# Substitutions in a minibinder against a Wolbachia TIM-barrel domain

A tyrosine on a strand of the target, lying between a helix and a strand of the binder, marked the site studied here. The target was a baseplate megatron protein TIM-barrel domain-containing protein from unclassified Wolbachia, and the binder had 90 residues. All structures and outcomes below were computed, and none was measured.

Target sequence: MEGVTVTYAADWSEYHSYDGWYNMDELWSSQYIDVVGIDAYSPLTDGPEPPFSYAAEDVIDGWSSGVGYDYFYDYSKSVPEKVKYNDSRYAWKNIAKWWSEAQINPDGSKTKWQPKMKKIWFTEYGFPSMNGCTNEPNVFVDKNSIESKYPRYSNGEVSFLAQKIAIEGTLRKWQNSEMVEKIFLWA

Starting binder: MRRRLTAAQRRARARFIRENPDEVLAAVRELRARAPELFAEADGEPDARPFGLLTVEIWSPDHPAISFRIEPPPGAGAERRLTFVLERRS

Each mutant was built on and compared with the baseline, the best design up to that point. Substitutions always refer to the binder.

## 1. R10I, A14E, R18L

In the binder's first helix, R10 formed a salt bridge with target D11, A14 rested against target Y18 and N23, and R18 lay along target W21 and hydrogen-bonded to N23. These substitutions greatly decreased predicted affinity and were discarded. No reliable pose emerged. Removing polar partners while crowding a glutamate into an alanine's space may have disrupted the helix's fit.

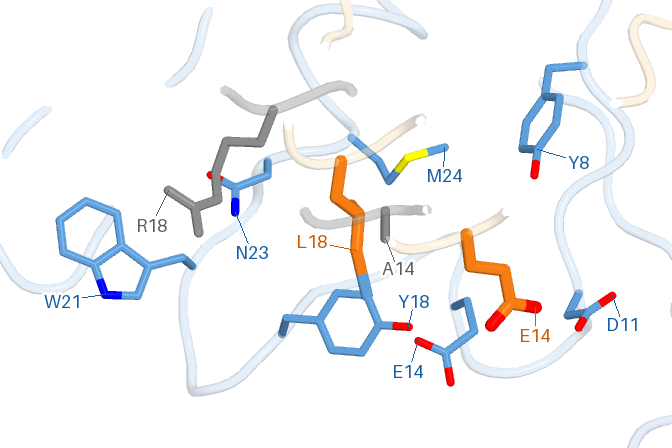
A14E and R18L near target Y18, W21 and N23, with old side chains gray, new ones orange and target residues blue. These views use one predicted model apiece and draw its polar contacts as dashes; the text goes by what most predictions agree on, which may be fewer bonds.

## 2. I70V, E71L, P72F

On the binder's second strand, I70 touched target V6, and P72 grazed target G3. E71 paired its backbone with target T5, contacted W121 and formed a salt bridge with K182. The binding prediction was a gain, and this mutant became the baseline. V70 and F72 both reached target V4, while L71 kept the backbone pairing and met W121 and F184. Added hydrophobic contact probably outweighed the lost salt bridges at binder positions 71 and 81.

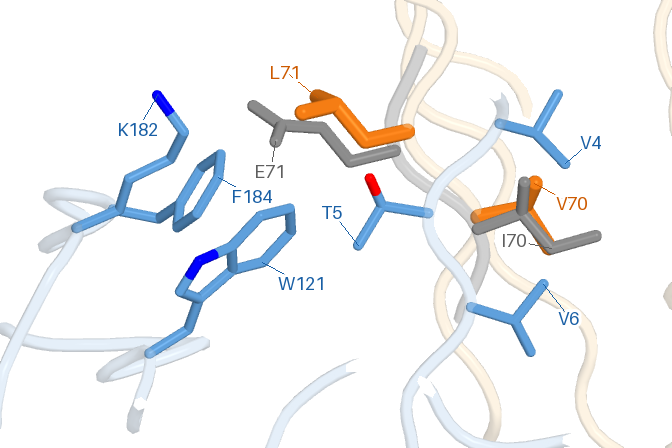
E71L and I70V near target V4, V6, W121 and F184.

## 3. S60P, I66L, S67N

Binder S60 lay in a loop without steady target contact, I66 leaned on target Y8, and S67 paired its backbone with target A9. The edited binder was expected to bind more strongly, and it became the baseline. N67 kept the pairing, L66 only brushed Y8, and P60 stayed clear of the target. The contacts did not explain the gain.

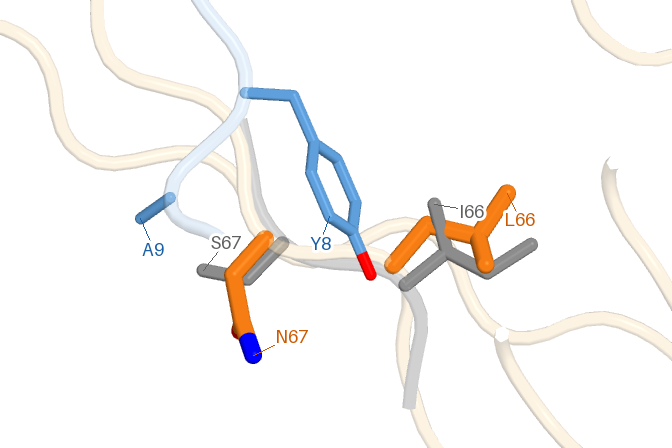
S67N and I66L beside target Y8 and A9.

## 4. P36E, R49P, A76L

Binder P36, in the second helix, and loop residues R49 and A76 had no lasting target contacts in the baseline. The mutant was modelled to grip about as well and was not retained. Only E36 reached the target, grazing V4, which suggested that these positions were peripheral.

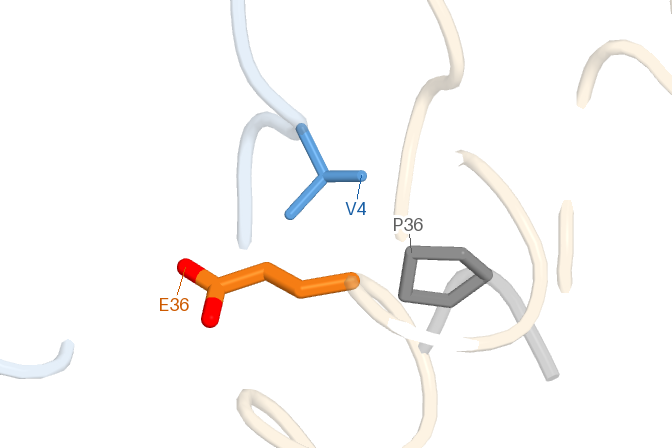
P36E beside target V4.

## 5. R29Y, L66G, R81K

Binder R29 rested on target Y32, L66 brushed target Y8, and R81 had no steady partner. The changes sharply lowered predicted affinity and were dropped. Y29 still met Y32, and the G66 backbone hydrogen-bonded to Y8, but binder R13 lost its bond to Y8 and R11 its salt bridge to target D19. A flexible glycine may have loosened the strand and the neighboring helix.

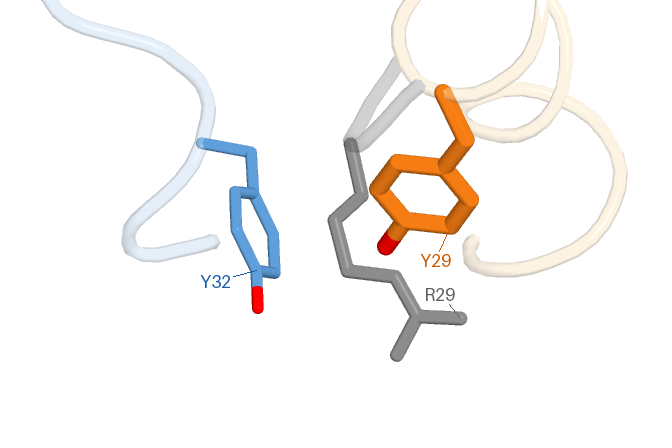
R29Y beside target Y32.

## 6. P36E, F39A, W59K

Binder P36 and F39, in the second helix, and W59, in the first strand, made no persistent target contact. The computed call was essentially no change, and the baseline stood. E36 and A39 skimmed target V4, and K59 stayed away, so neither aromatic side chain appeared essential.

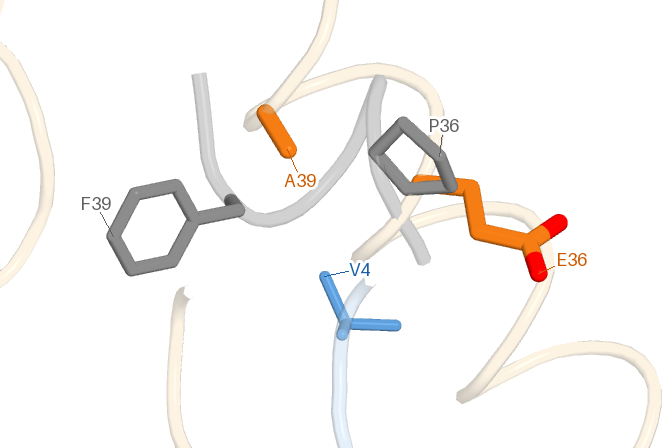
P36E and F39A near target V4, with the old binder overlaid on the new pose.

## 7. R11Q, R29A, F68L

Binder R11 touched target Y18 and paired with D19, R29 touched target Y32, and F68 sat against target Y8 and I33. This mutant was predicted to bind less strongly and was set aside. Q11 hydrogen-bonded to the target S13 backbone, and A29 still met Y32, but L68 lost contact. The pose shifted, and binder N67 and R69 lost their backbone bonds to the target strand, a plausible source of the loss.

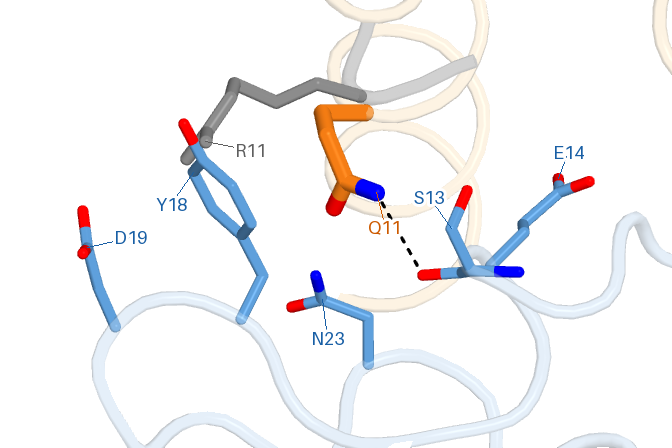
R11Q near target S13, Y18 and D19.

## 8. R4K, L71I, R81W

Binder R4 hydrogen-bonded to the backbone of target N138 and V139 and touched F140. L71 paired with target T5 and met W121 and F184, while R81 had no stable contact. The modelled grip was worse, and the baseline was kept. In a shifted pose, K4 formed a salt bridge with target E124, and neither I71 nor W81 engaged the target. Lysine may have been unable to reproduce arginine's hydrogen bonds, or branched isoleucine may have fitted poorly.

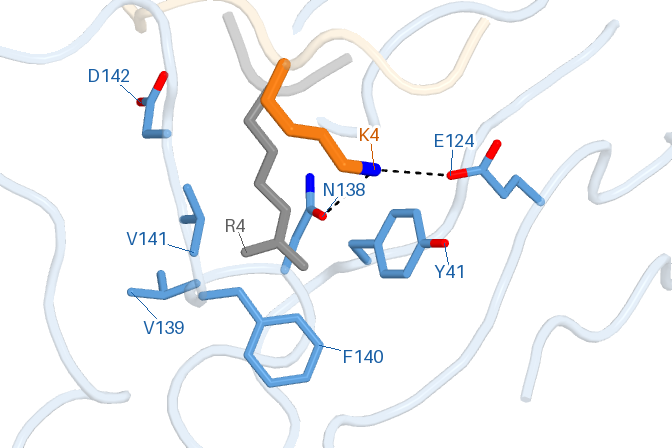
R4K near target E124, N138, V139 and F140.

## 9. M1R, R3K, L25I

At the binder's N-terminus, M1 touched target W186 and R3 grazed target E124, while helical L25 met target L27 and S30. Predicted affinity was essentially unaltered, and the changes were not adopted. The terminal contacts faded, and I25 met S30 and Y32. Binder I17 picked up L27, perhaps compensating.

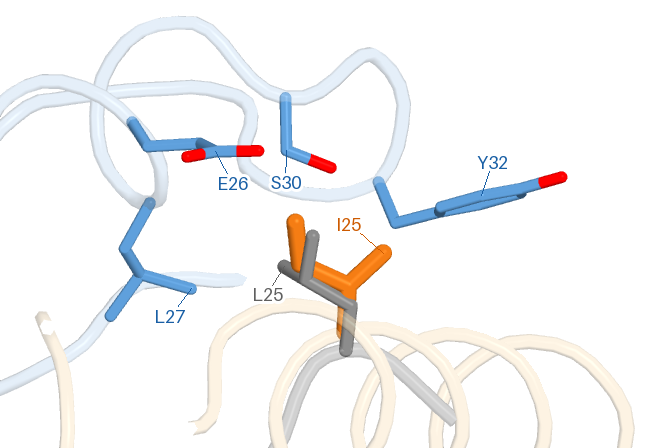
L25I near target L27, S30 and Y32.

## 10. R11E, F68L, L71F

In the baseline, binder R11 paired with target D19, F68 met target Y8 and I33, and L71 lay against target W121 and F184. The predicted effect on binding was neutral, so the baseline remained. E11 put a like charge near D19, L68 kept only Y8, and F71 added target T123 to leucine's contacts. The larger ring may have offset small losses. Either way, R11 and F68 seemed replaceable in this combination.

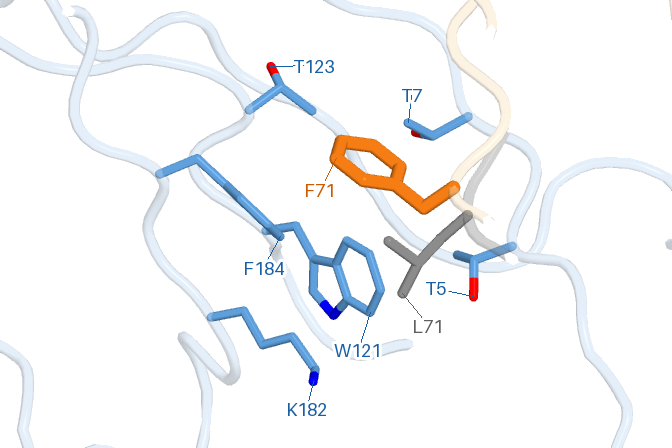
L71F near target W121, T123 and F184.

## 11. R15H, P21R, F72Y

Binder R15 grazed target N23, P21 met target E26, and F72 met target V4. The mutant was expected to bind less strongly and was not kept. Each new residue retained its partner, but binder L25 lost target L27 and V28 lost target I33. Replacing the proline early in the second helix may have altered how that helix sat.

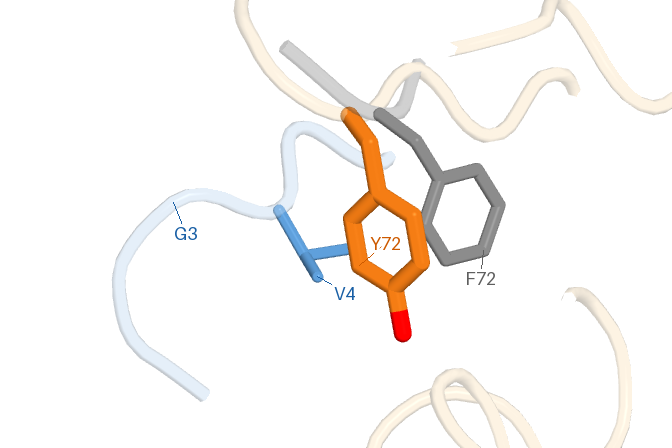
F72Y beside target G3 and V4.

## 12. F51G, N67S, F68R

Binder F51, on the first strand, touched target F184, N67 paired with target A9, and F68 met target Y8 and I33. This binder gripped worse in the prediction and was discarded. The pose moved, G51 only skimmed target G3 and V4, S67 and R68 disengaged, and binder R69 lost its pairing with target T7. A charge facing a hydrophobic patch and a glycine within a strand were both plausible causes.

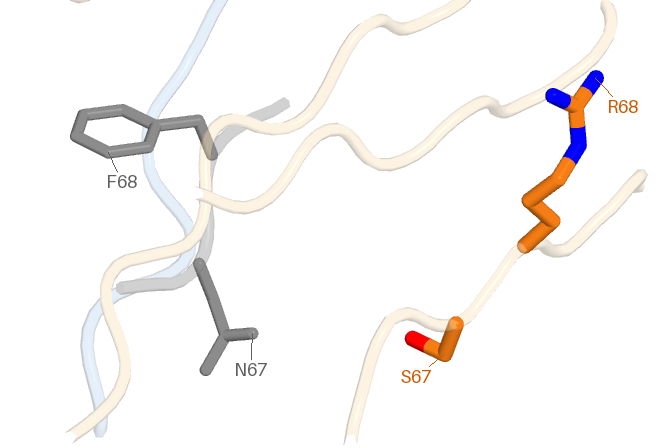
F68R and N67S, with the old binder overlaid on the new pose and no target residue close enough to draw.

## 13. R18Y, V28A, A35E

Binder R18 contacted target W21 and hydrogen-bonded to N23, V28 met target Y32 and I33, and A35 had no steady contact. Computed affinity fell steeply, and the baseline was unchanged. The new tyrosine touched target Y18, W21 and N23 without the hydrogen bond, A28 lost I33, and E35 found no partner. Both helices shed other contacts, suggesting that aromatic bulk could not replace the arginine or that alanine underfilled its site.

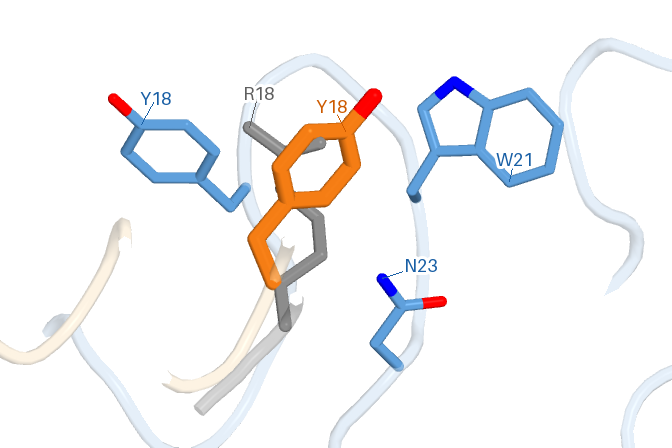
R18Y near target Y18, W21 and N23, with the old binder overlaid on the new pose.

## 14. R29E, R32K, N67S

Binder R29 touched target Y32. R32 touched target V6, hydrogen-bonded to the Y32 backbone and paired with D34, and N67 bonded to target A9. The binding prediction was little changed, and the mutant was not carried forward. E29 hydrogen-bonded to Y32, K32 kept the salt bridge, and S67 kept the backbone pairing. Positive charge at position 32 thus seemed more important than the backbone bond, and serine alone was unlikely to explain mutant 12.

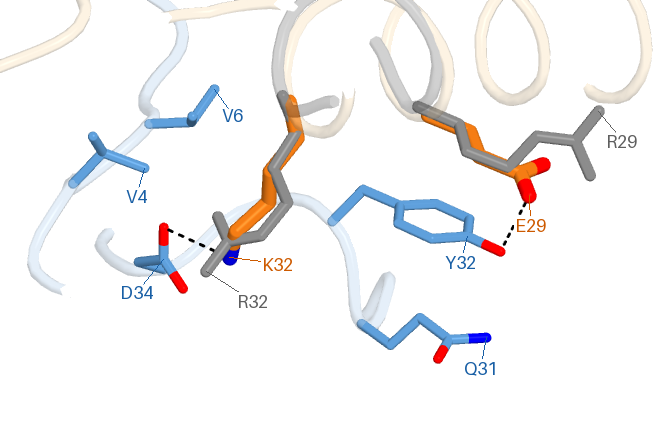
R32K and R29E near target V6, Y32 and D34.

## 15. R18N, F51V, V70S

Binder R18 engaged target W21 and N23, F51 touched target F184, and V70 touched target V4 and V6. Much weaker binding was predicted, and the substitutions were rejected. The complex could not be modelled with confidence. Asparagine probably lacked arginine's reach, while valine and serine offered less hydrophobic surface.

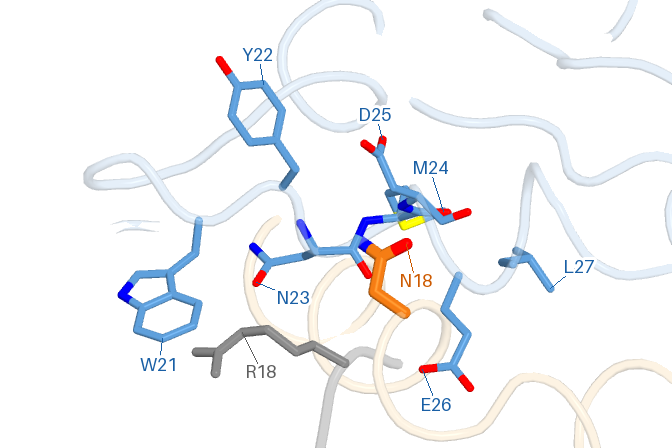
R18N near target W21 and N23, with the mutant overlaid on the earlier design's pose.

## 16. R13F, R18F, R32D

Binder R13 hydrogen-bonded to target Y8 and paired with E14, R18 bonded to target N23, and R32 paired with target D34. The predicted grip was far worse, and the baseline held. No dependable pose was found. Phenylalanines could not supply those polar interactions, and an aspartate would probably have repelled D34.

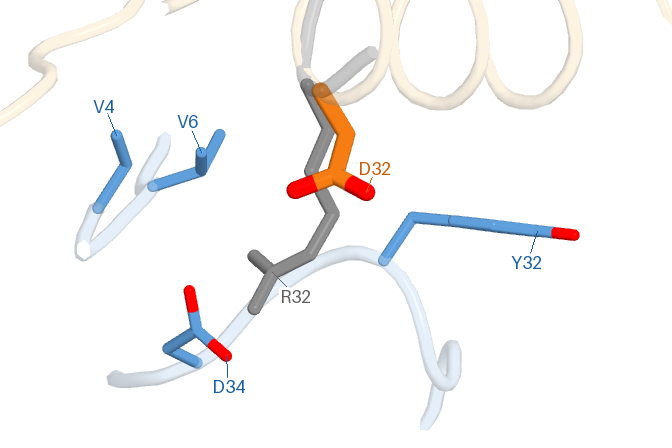
R32D near target V6, Y32 and D34.

## 17. R4T, V28Y, R69Y

Binder R4 held the target N138 loop, V28 met target Y32 and I33, and R69 paired its backbone with target T7 and its charge with E124. These changes markedly decreased predicted affinity and were dropped. T4 disengaged, while Y69 kept the backbone pairing and hydrogen-bonded to E124. Y28 met target V6 instead, and binder R32 lost V6 and Y32, suggesting that the tyrosine crowded its neighbor.

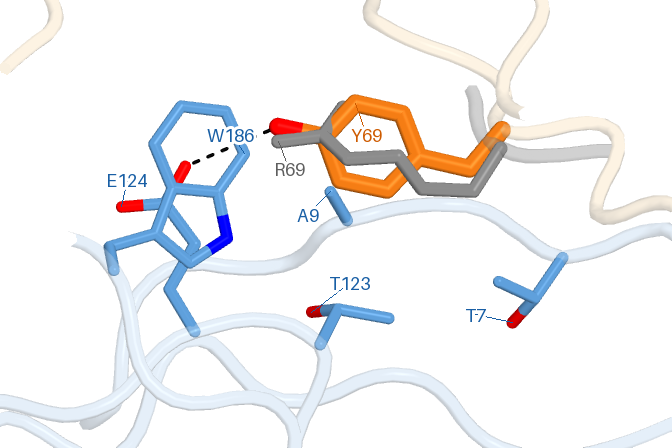
R69Y near target T7, A9, T123 and E124.

## The final design and what the target favors

The best design was mutant 3, carrying S60P, I66L, S67N, I70V, E71L and P72F. It had a confidently modelled interface and was predicted to bind far better than the starting binder.

Final binder: MRRRLTAAQRRARARFIRENPDEVLAAVRELRARAPELFAEADGEPDARPFGLLTVEIWPPDHPALNFRVLFPPGAGAERRLTFVLERRS

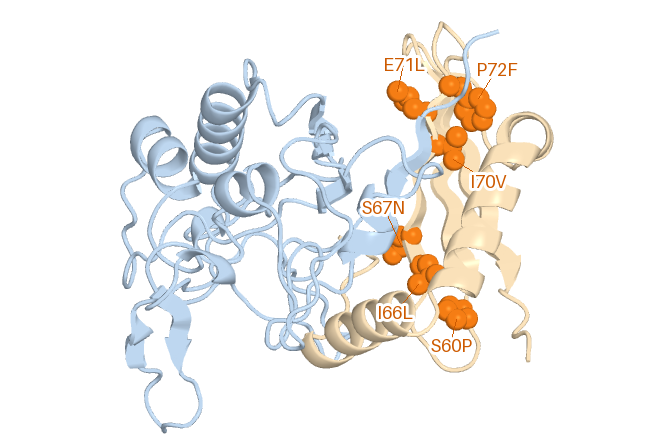
The final complex, with the target pale blue, the binder pale orange and side chains that differ from the start as orange spheres.

Because substitutions came in groups, individual preferences remained inferences. The predictions favored a binder strand pairing through positions 67, 69 and 71 with target A9, T7 and T5. Hydrophobic side chains suited it: phenylalanine at 68 against target Y8 and I33, valine at 70 and phenylalanine at 72 near target V4, and leucine or phenylalanine at 71 against target W121 and F184.

Elsewhere, the predictions favored arginine at binder position 18 for target W21 and N23, since every mutant replacing it fared far worse. They also favored arginine at 4 for the target N138 loop, arginine or lysine at 32 for target D34, and valine at 28 for target Y32 and I33. With less evidence, they supported keeping binder R10, R13 and R69 opposite target acids. Changes to avoid included glycine in the binder's strands, charge at 68, an acid at 32, serine at 70, and a much smaller or larger residue at 28.